# Reading a minibinder's interface with an ArsC family regulator

The target, an ArsC family transcriptional regulator from Eubacteriales: MNIMIYQYKKNFEVQKAQRFLKERRIAFQVVDMKKHQLGMKELELFAYKGGIKSLIDSSNPKVKEHPISYTSDGDRILSYLSENPEFLKTPIIRMGRRIIIGFDEETLTEWISKKEESK

The starting 71-residue minibinder: HRRRRIIRTIRRIVRRGKRQGKSRLEIMRLFFQFLDNNGIEDEDEFFYYFLYFLYGEDDAAAEALVAAAAD

Backbone model:
Amino acid sequence: MNIMIYQYKKNFEVQKAQRFLKERRIAFQVVDMKKHQLGMKELELFAYKGGIKSLIDSSNPKVKEHPISYTSDGDRILSYLSENPEFLKTPIIRMGRRIIIGFDEETLTEWISKKEESK
Amino acid sequence: HRRRRIIRTIRRIVRRGKRQGKSRLEIMRLFFQFLDNNGIEDEDEFFYYFLYFLYGEDDAAAEALVAAAAD
């Protein structure tokens, strides 16, 4: 089980996700997006079910002021997200193709329960 | 031969999707549906080929990669 948590800063949602996994003794890796710039391939994988716009943190005042808030071109949005990781909803939790945007305890529990059943 | 057929099919999914004007996200959804429909469990290997075809523009290089694939 290879769970990755992508984060920009250690906000409450990120801390909840990490604590949830630690309490259940589930190993995970942290990807610090201040040090690791996300490319087109990673961002499109994060977006393949929900769409590119589902990655954007609309509550961030800097997003509201940025051209990203009124851009419809997908490649341009992806470029903006790659260059401005603080615009992303966080955490992004990944296990292979399985993606959670934000902390979703119910979905994460399902991932863990499915793994335990295959044992 | 099975592995090469899978890789060839992945290339066809990407080429057809691009010709139909589908977005890269739409093509990615079709790729994962293909894996599910065919019970393909080694997703990381085939995801590598998928990304190569999806973001690549050289059909000759892509065709050579498929031809060189071994089962």

The site centres on a target helix, where Leu45, Ala47 and Tyr48 offer nonpolar surface beside charged Lys41 and Glu44. Target Arg97 lies in a nearby loop. The binder meets this site with its second and third helices.

All structures and binding changes here are computational predictions, not observations. Each mutant is made from the current lead, initially the starting design. Residues belong to the binder unless marked as the target's.

## The second helix and its neighbours

Does p.Arg24Lys + p.Leu35Asp tend to improve or spoil binding?

Prediction: It spoils it badly. In the second helix, Arg24 forms salt bridges with target Glu44 and Asp75, while Leu35 grazes target Arg97. The mutant has no reliable placement. Lysine keeps the charge and aspartate introduces one, but their effects cannot be separated.

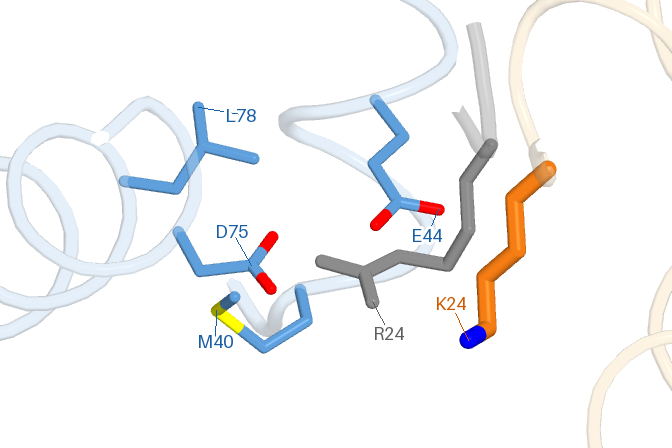
p.Arg24Lys, old side chain gray and new orange, with target Met40, Glu44, Asp75 and Leu78 in blue. These views use one predicted model apiece and draw its polar contacts as dashes; the text goes by what most predictions agree on, which may be fewer bonds.

Does p.His1Met + p.Leu25Ile lose or gain affinity?

Prediction: It gains affinity and becomes the current lead. Position 1 makes no lasting contact either way. On the second helix, Ile25 keeps leucine's contacts with target Glu44, Ala47, Tyr48 and Ile52, dropping target Gly51. Its shape may fit better, though neither substitution is tested alone.

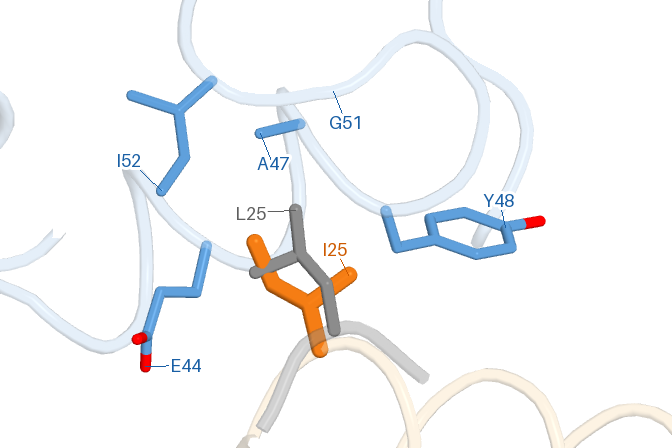
p.Leu25Ile among target Glu44, Ala47, Tyr48, Gly51 and Ile52.

What follows for binding from p.Leu35His + p.Leu51Asn?

Prediction: Decline. His35 skims target Arg97 as leucine does, while Asn51, in the third helix, loses a light contact with target Lys41. Elsewhere, Glu43 gains a salt bridge to target Arg98 and Phe47 meets target Arg97, so the contacts do not readily explain the decline.

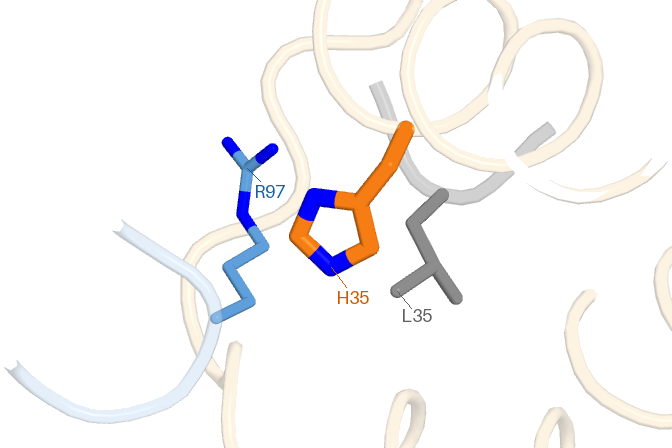
p.Leu35His beside target Arg97.

How does p.Arg24Lys + p.Glu43Trp bind compared with the current lead?

Prediction: Far more weakly, with no dependable bound arrangement. Glu43, on the third helix, pairs with target Arg97, a salt bridge that neutral tryptophan cannot make. That loss may matter, as may the shorter lysine facing target Glu44 and Asp75.

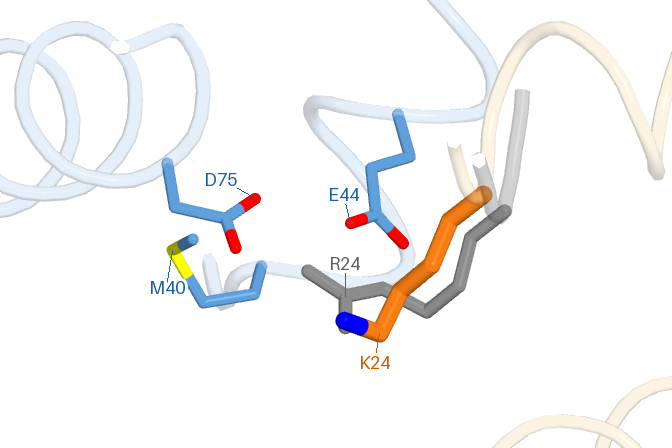
p.Arg24Lys near target Met40, Glu44 and Asp75.

## Around target Tyr48 and Arg97

Is p.Arg29Ile + p.Phe32Asp likely to help or harm binding?

Prediction: It harms it greatly, leaving the complex uncertain. Arg29 lies against target Tyr48 and hydrogen-bonds to its backbone. One turn along the second helix, Phe32 covers target Leu45, Tyr48 and Arg97. Isoleucine's side chain cannot donate that bond, and aspartate probably suits this largely nonpolar patch poorly.

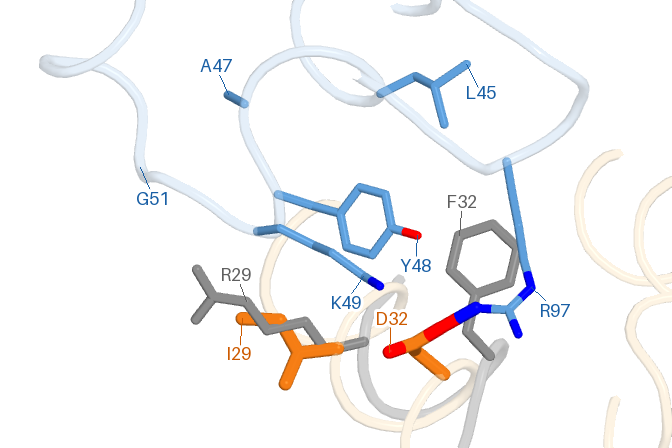
p.Arg29Ile + p.Phe32Asp with target Leu45, Tyr48 and Arg97.

Does affinity rise or fall with p.Arg29Glu + p.Glu43Tyr?

Prediction: It falls sharply, and no convincing pose emerges. Glutamate cannot replace Arg29 as a donor to the backbone of target Tyr48, and tyrosine lacks Glu43's charge for target Arg97. Either loss could contribute.

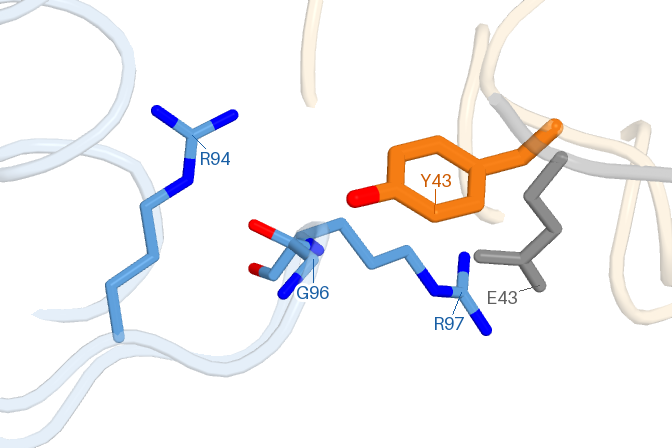
p.Glu43Tyr near target Arg94, Gly96 and Arg97.

What word describes the binding effect of p.Ile25Ser + p.Met28Phe + p.Phe32Leu?

Prediction: Decline, and a steep one. Met28 rests on target Glu44, Leu45 and Tyr48, forming a nonpolar stripe with Ile25 and Phe32 along the second helix. Shrinking both ends while enlarging the middle plausibly ruins the fit, although the mutant cannot be placed reliably.

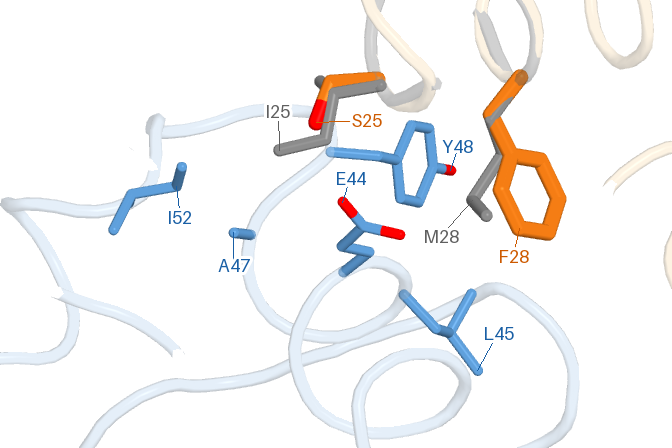
p.Ile25Ser + p.Met28Phe, overlaid on the earlier design's pose, with target Glu44, Leu45, Tyr48 and Ile52.

How tightly does p.Glu43Leu + p.Tyr55Asp bind relative to the current lead?

Prediction: Much less tightly, with its position unresolved. Tyr55, on the third helix, lies against target Met40 and Lys41 and hydrogen-bonds to target Glu44. Aspartate removes the ring and may repel that glutamate, while Leu43 cannot form the salt bridge to target Arg97.

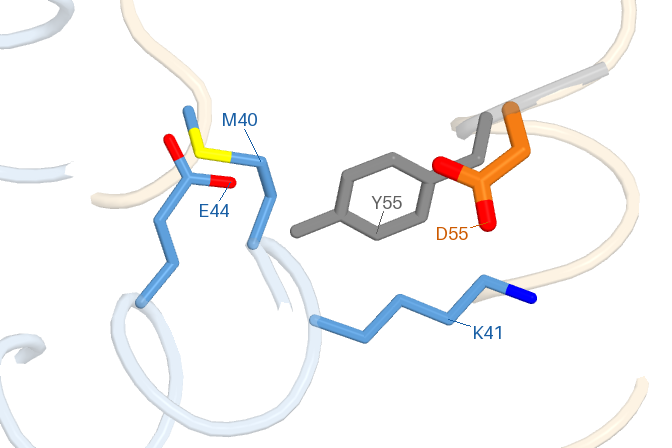
p.Tyr55Asp, overlaid on the earlier design's pose, with target Met40, Lys41 and Glu44.

Does p.Arg29Tyr + p.Leu35Trp + p.Glu43Gln improve or spoil binding?

Prediction: It spoils it severely. Tyr29 only brushes target Tyr48, without the backbone hydrogen bond. Gln43 lets go of target Arg97, and Arg24 loses its bridge to target Asp75. In exchange, Trp35 and Phe47 settle against target Arg97, and Asp42 pairs with target Arg97 and Arg98. These new loop contacts apparently cannot repay the losses.

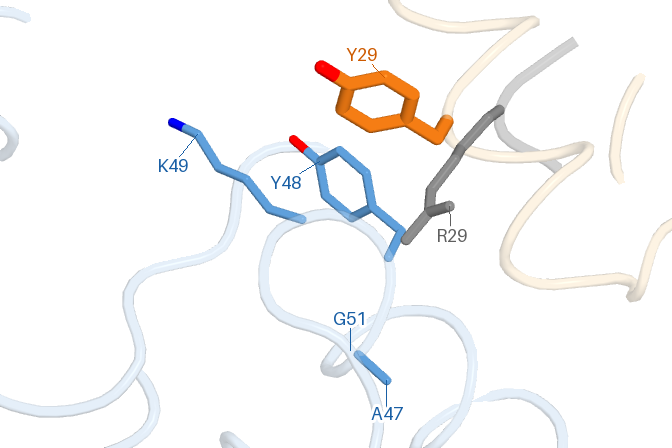
p.Arg29Tyr beside target Ala47, Tyr48, Lys49 and Gly51.

Is affinity lost or gained with p.Ile25Ser + p.Met28Ile?

Prediction: Much is lost, and the docking becomes uncertain. Both original residues touch target Glu44 and Tyr48. Small, polar serine offers less packing surface, and branched isoleucine may not reach where flexible methionine does.

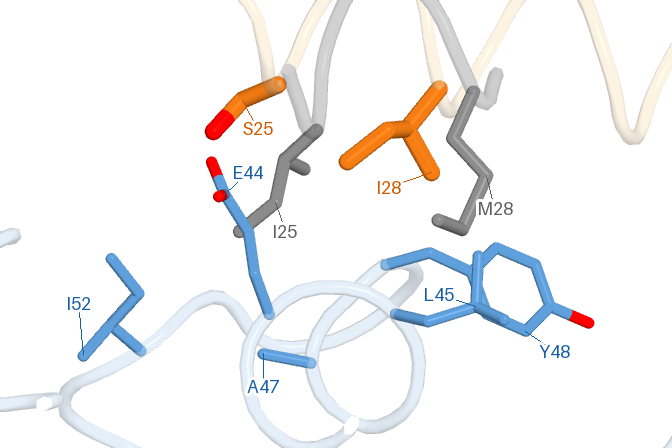
p.Ile25Ser + p.Met28Ile with target Glu44, Leu45, Tyr48 and Ile52.

What is the binding consequence of p.Ile25Lys + p.Met28Trp + p.Glu43Trp?

Prediction: Decline, by a wide margin. Without a trustworthy pose, the causes are inferred: lysine brings charge toward target Ala47 and Ile52, Trp28 may crowd target Leu45 and Tyr48, and Trp43 forfeits the bridge to target Arg97.

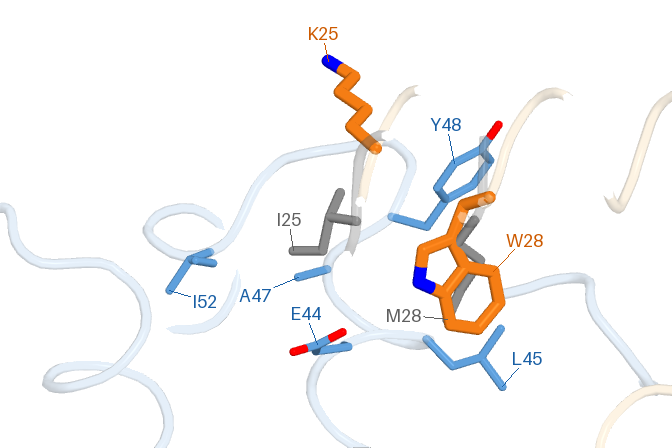
p.Ile25Lys + p.Met28Trp with target Glu44, Leu45, Tyr48 and Ile52.

How does p.Arg29Met + p.Glu43Phe + p.Tyr55Ser compare with the current lead?

Prediction: It binds far more weakly and finds no clear orientation. Methionine and phenylalanine cannot supply the polar links to target Tyr48 and Arg97, and serine is probably too short to replace tyrosine against target Met40, Lys41 and Glu44.

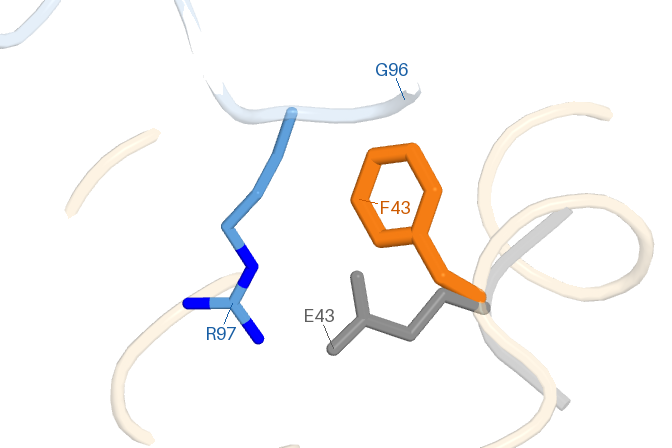
p.Glu43Phe, overlaid on the earlier design's pose, with target Gly96 and Arg97.

## Around target Lys41 and Glu44, and the binder's loops

Does p.Ile7Ala + p.Leu51Gln + p.Gly56Asn tend to strengthen or weaken binding?

Prediction: It strengthens it, and all three substitutions are carried forward. Gln51 lies against target Lys41, which leucine only grazes, and a polar amide may suit that charged neighbour. Position 7 in the first helix and position 56 in a loop make no lasting target contact before or after, but could contribute indirectly.

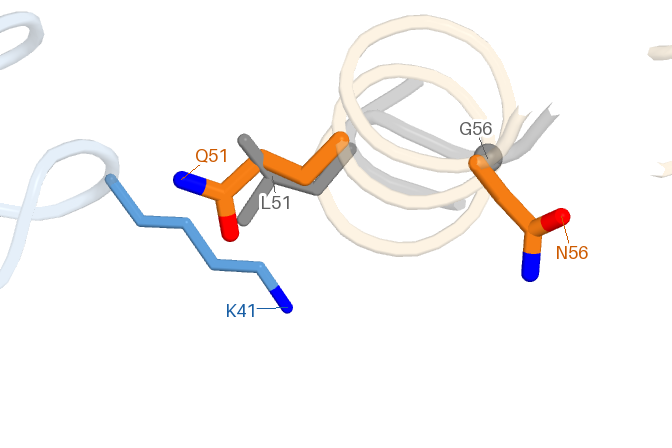
p.Leu51Gln + p.Gly56Asn with target Lys41.

Does p.Arg24Asn + p.Phe47Leu lose or gain affinity?

Prediction: It gains affinity and becomes the current lead. Asn24 exchanges salt bridges with target Glu44 and Asp75 for a hydrogen bond to that glutamate, still resting against it. On the third helix, Leu47 retains phenylalanine's contact with target Leu45, and Tyr55 gains a hydrogen bond to the backbone of target Met40. Positive charge at position 24 thus appears dispensable here, though neither substitution can take sole credit.

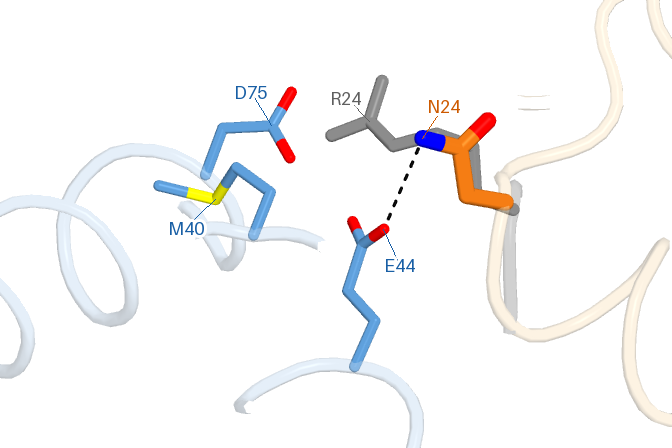
p.Arg24Asn near target Met40, Glu44 and Asp75.

Which word sums up binding after p.Ile25Tyr + p.Glu43Tyr?

Prediction: Decline, a large one, with no credible placement. Tyrosine may be too bulky for Ile25's seat among target Glu44, Ala47, Tyr48 and Ile52, and position 43 again loses the charge that pairs with target Arg97.

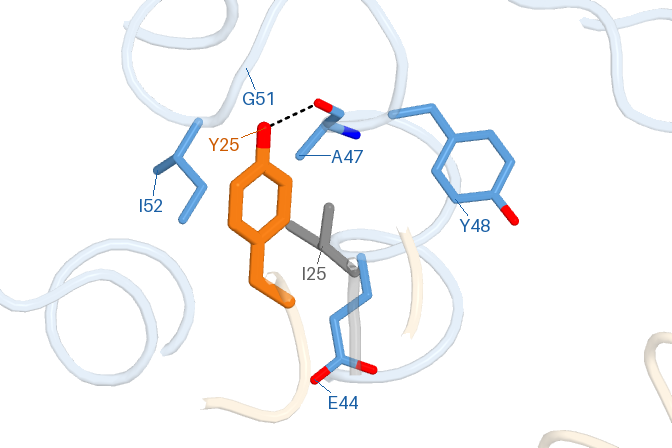
p.Ile25Tyr among target Glu44, Ala47, Tyr48, Gly51 and Ile52.

How does p.Arg2Thr + p.Lys22Leu bind compared with the current lead?

Prediction: About equally, so the lead stays. Neither loop position holds a steady target contact before or after, which may explain why removing two positive charges matters little.

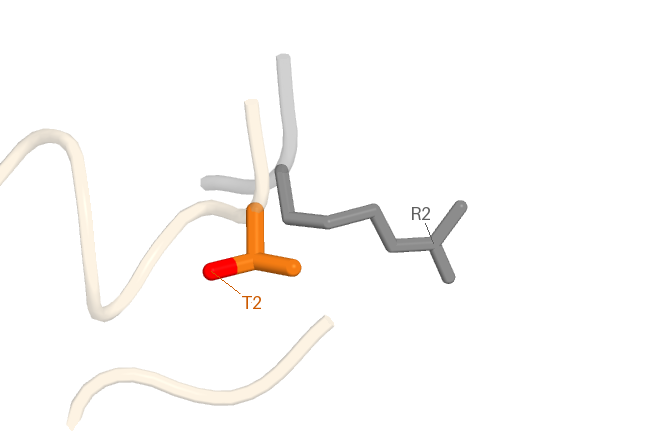
p.Arg2Thr, with no target residue close enough to draw.

Does p.Asp36Trp + p.Gln51Trp + p.Tyr55Trp improve or spoil binding?

Prediction: It spoils it badly, leaving no well-defined complex. Replacing Asp36 on the second helix removes a salt bridge to target Arg97. The other tryptophans may crowd target Lys41, and Trp55 lacks the hydroxyl that likely links tyrosine to target Met40 and Glu44.

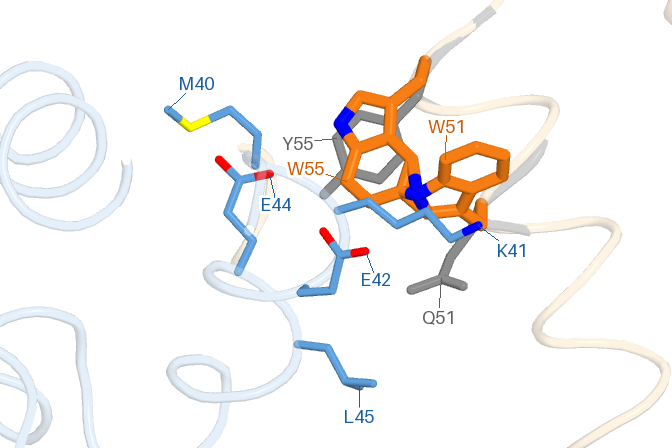
p.Gln51Trp + p.Tyr55Trp, overlaid on the earlier design's pose, with target Met40, Lys41 and Glu44.

## The whole interface

The best design overall: MRRRRIARTIRRIVRRGKRQGKSNIEIMRLFFQFLDNNGIEDEDEFLYYFQYFLYNEDDAAAEALVAAAAD

It carries p.His1Met + p.Ile7Ala + p.Arg24Asn + p.Leu25Ile + p.Phe47Leu + p.Leu51Gln + p.Gly56Asn. Its interface is modelled confidently, and it is predicted to bind far better than the start.

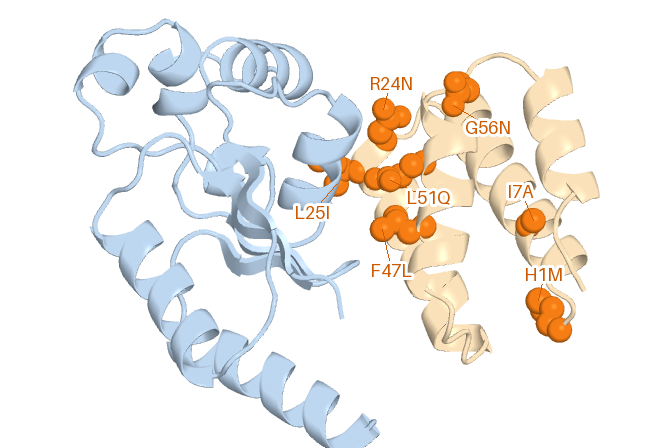
The final complex, target pale blue and binder pale orange, with side chains that differ from the start as orange spheres.

The predictions favor a nonpolar core of Ile25, Met28, Phe32 and Leu47 around target Leu45 and Tyr48. At its rim, they favor Arg29 bonding to the backbone of target Tyr48, acidic Asp36 and Glu43 facing target Arg97, Asn24 and Tyr55 hydrogen-bonding to target Glu44, and Gln51 against target Lys41.

They disfavor mutants that put small polar, charged or oversized residues in the core, remove the acids facing target Arg97, or replace Arg29 or Tyr55. Because every mutant combines substitutions, each single-position preference remains an inference.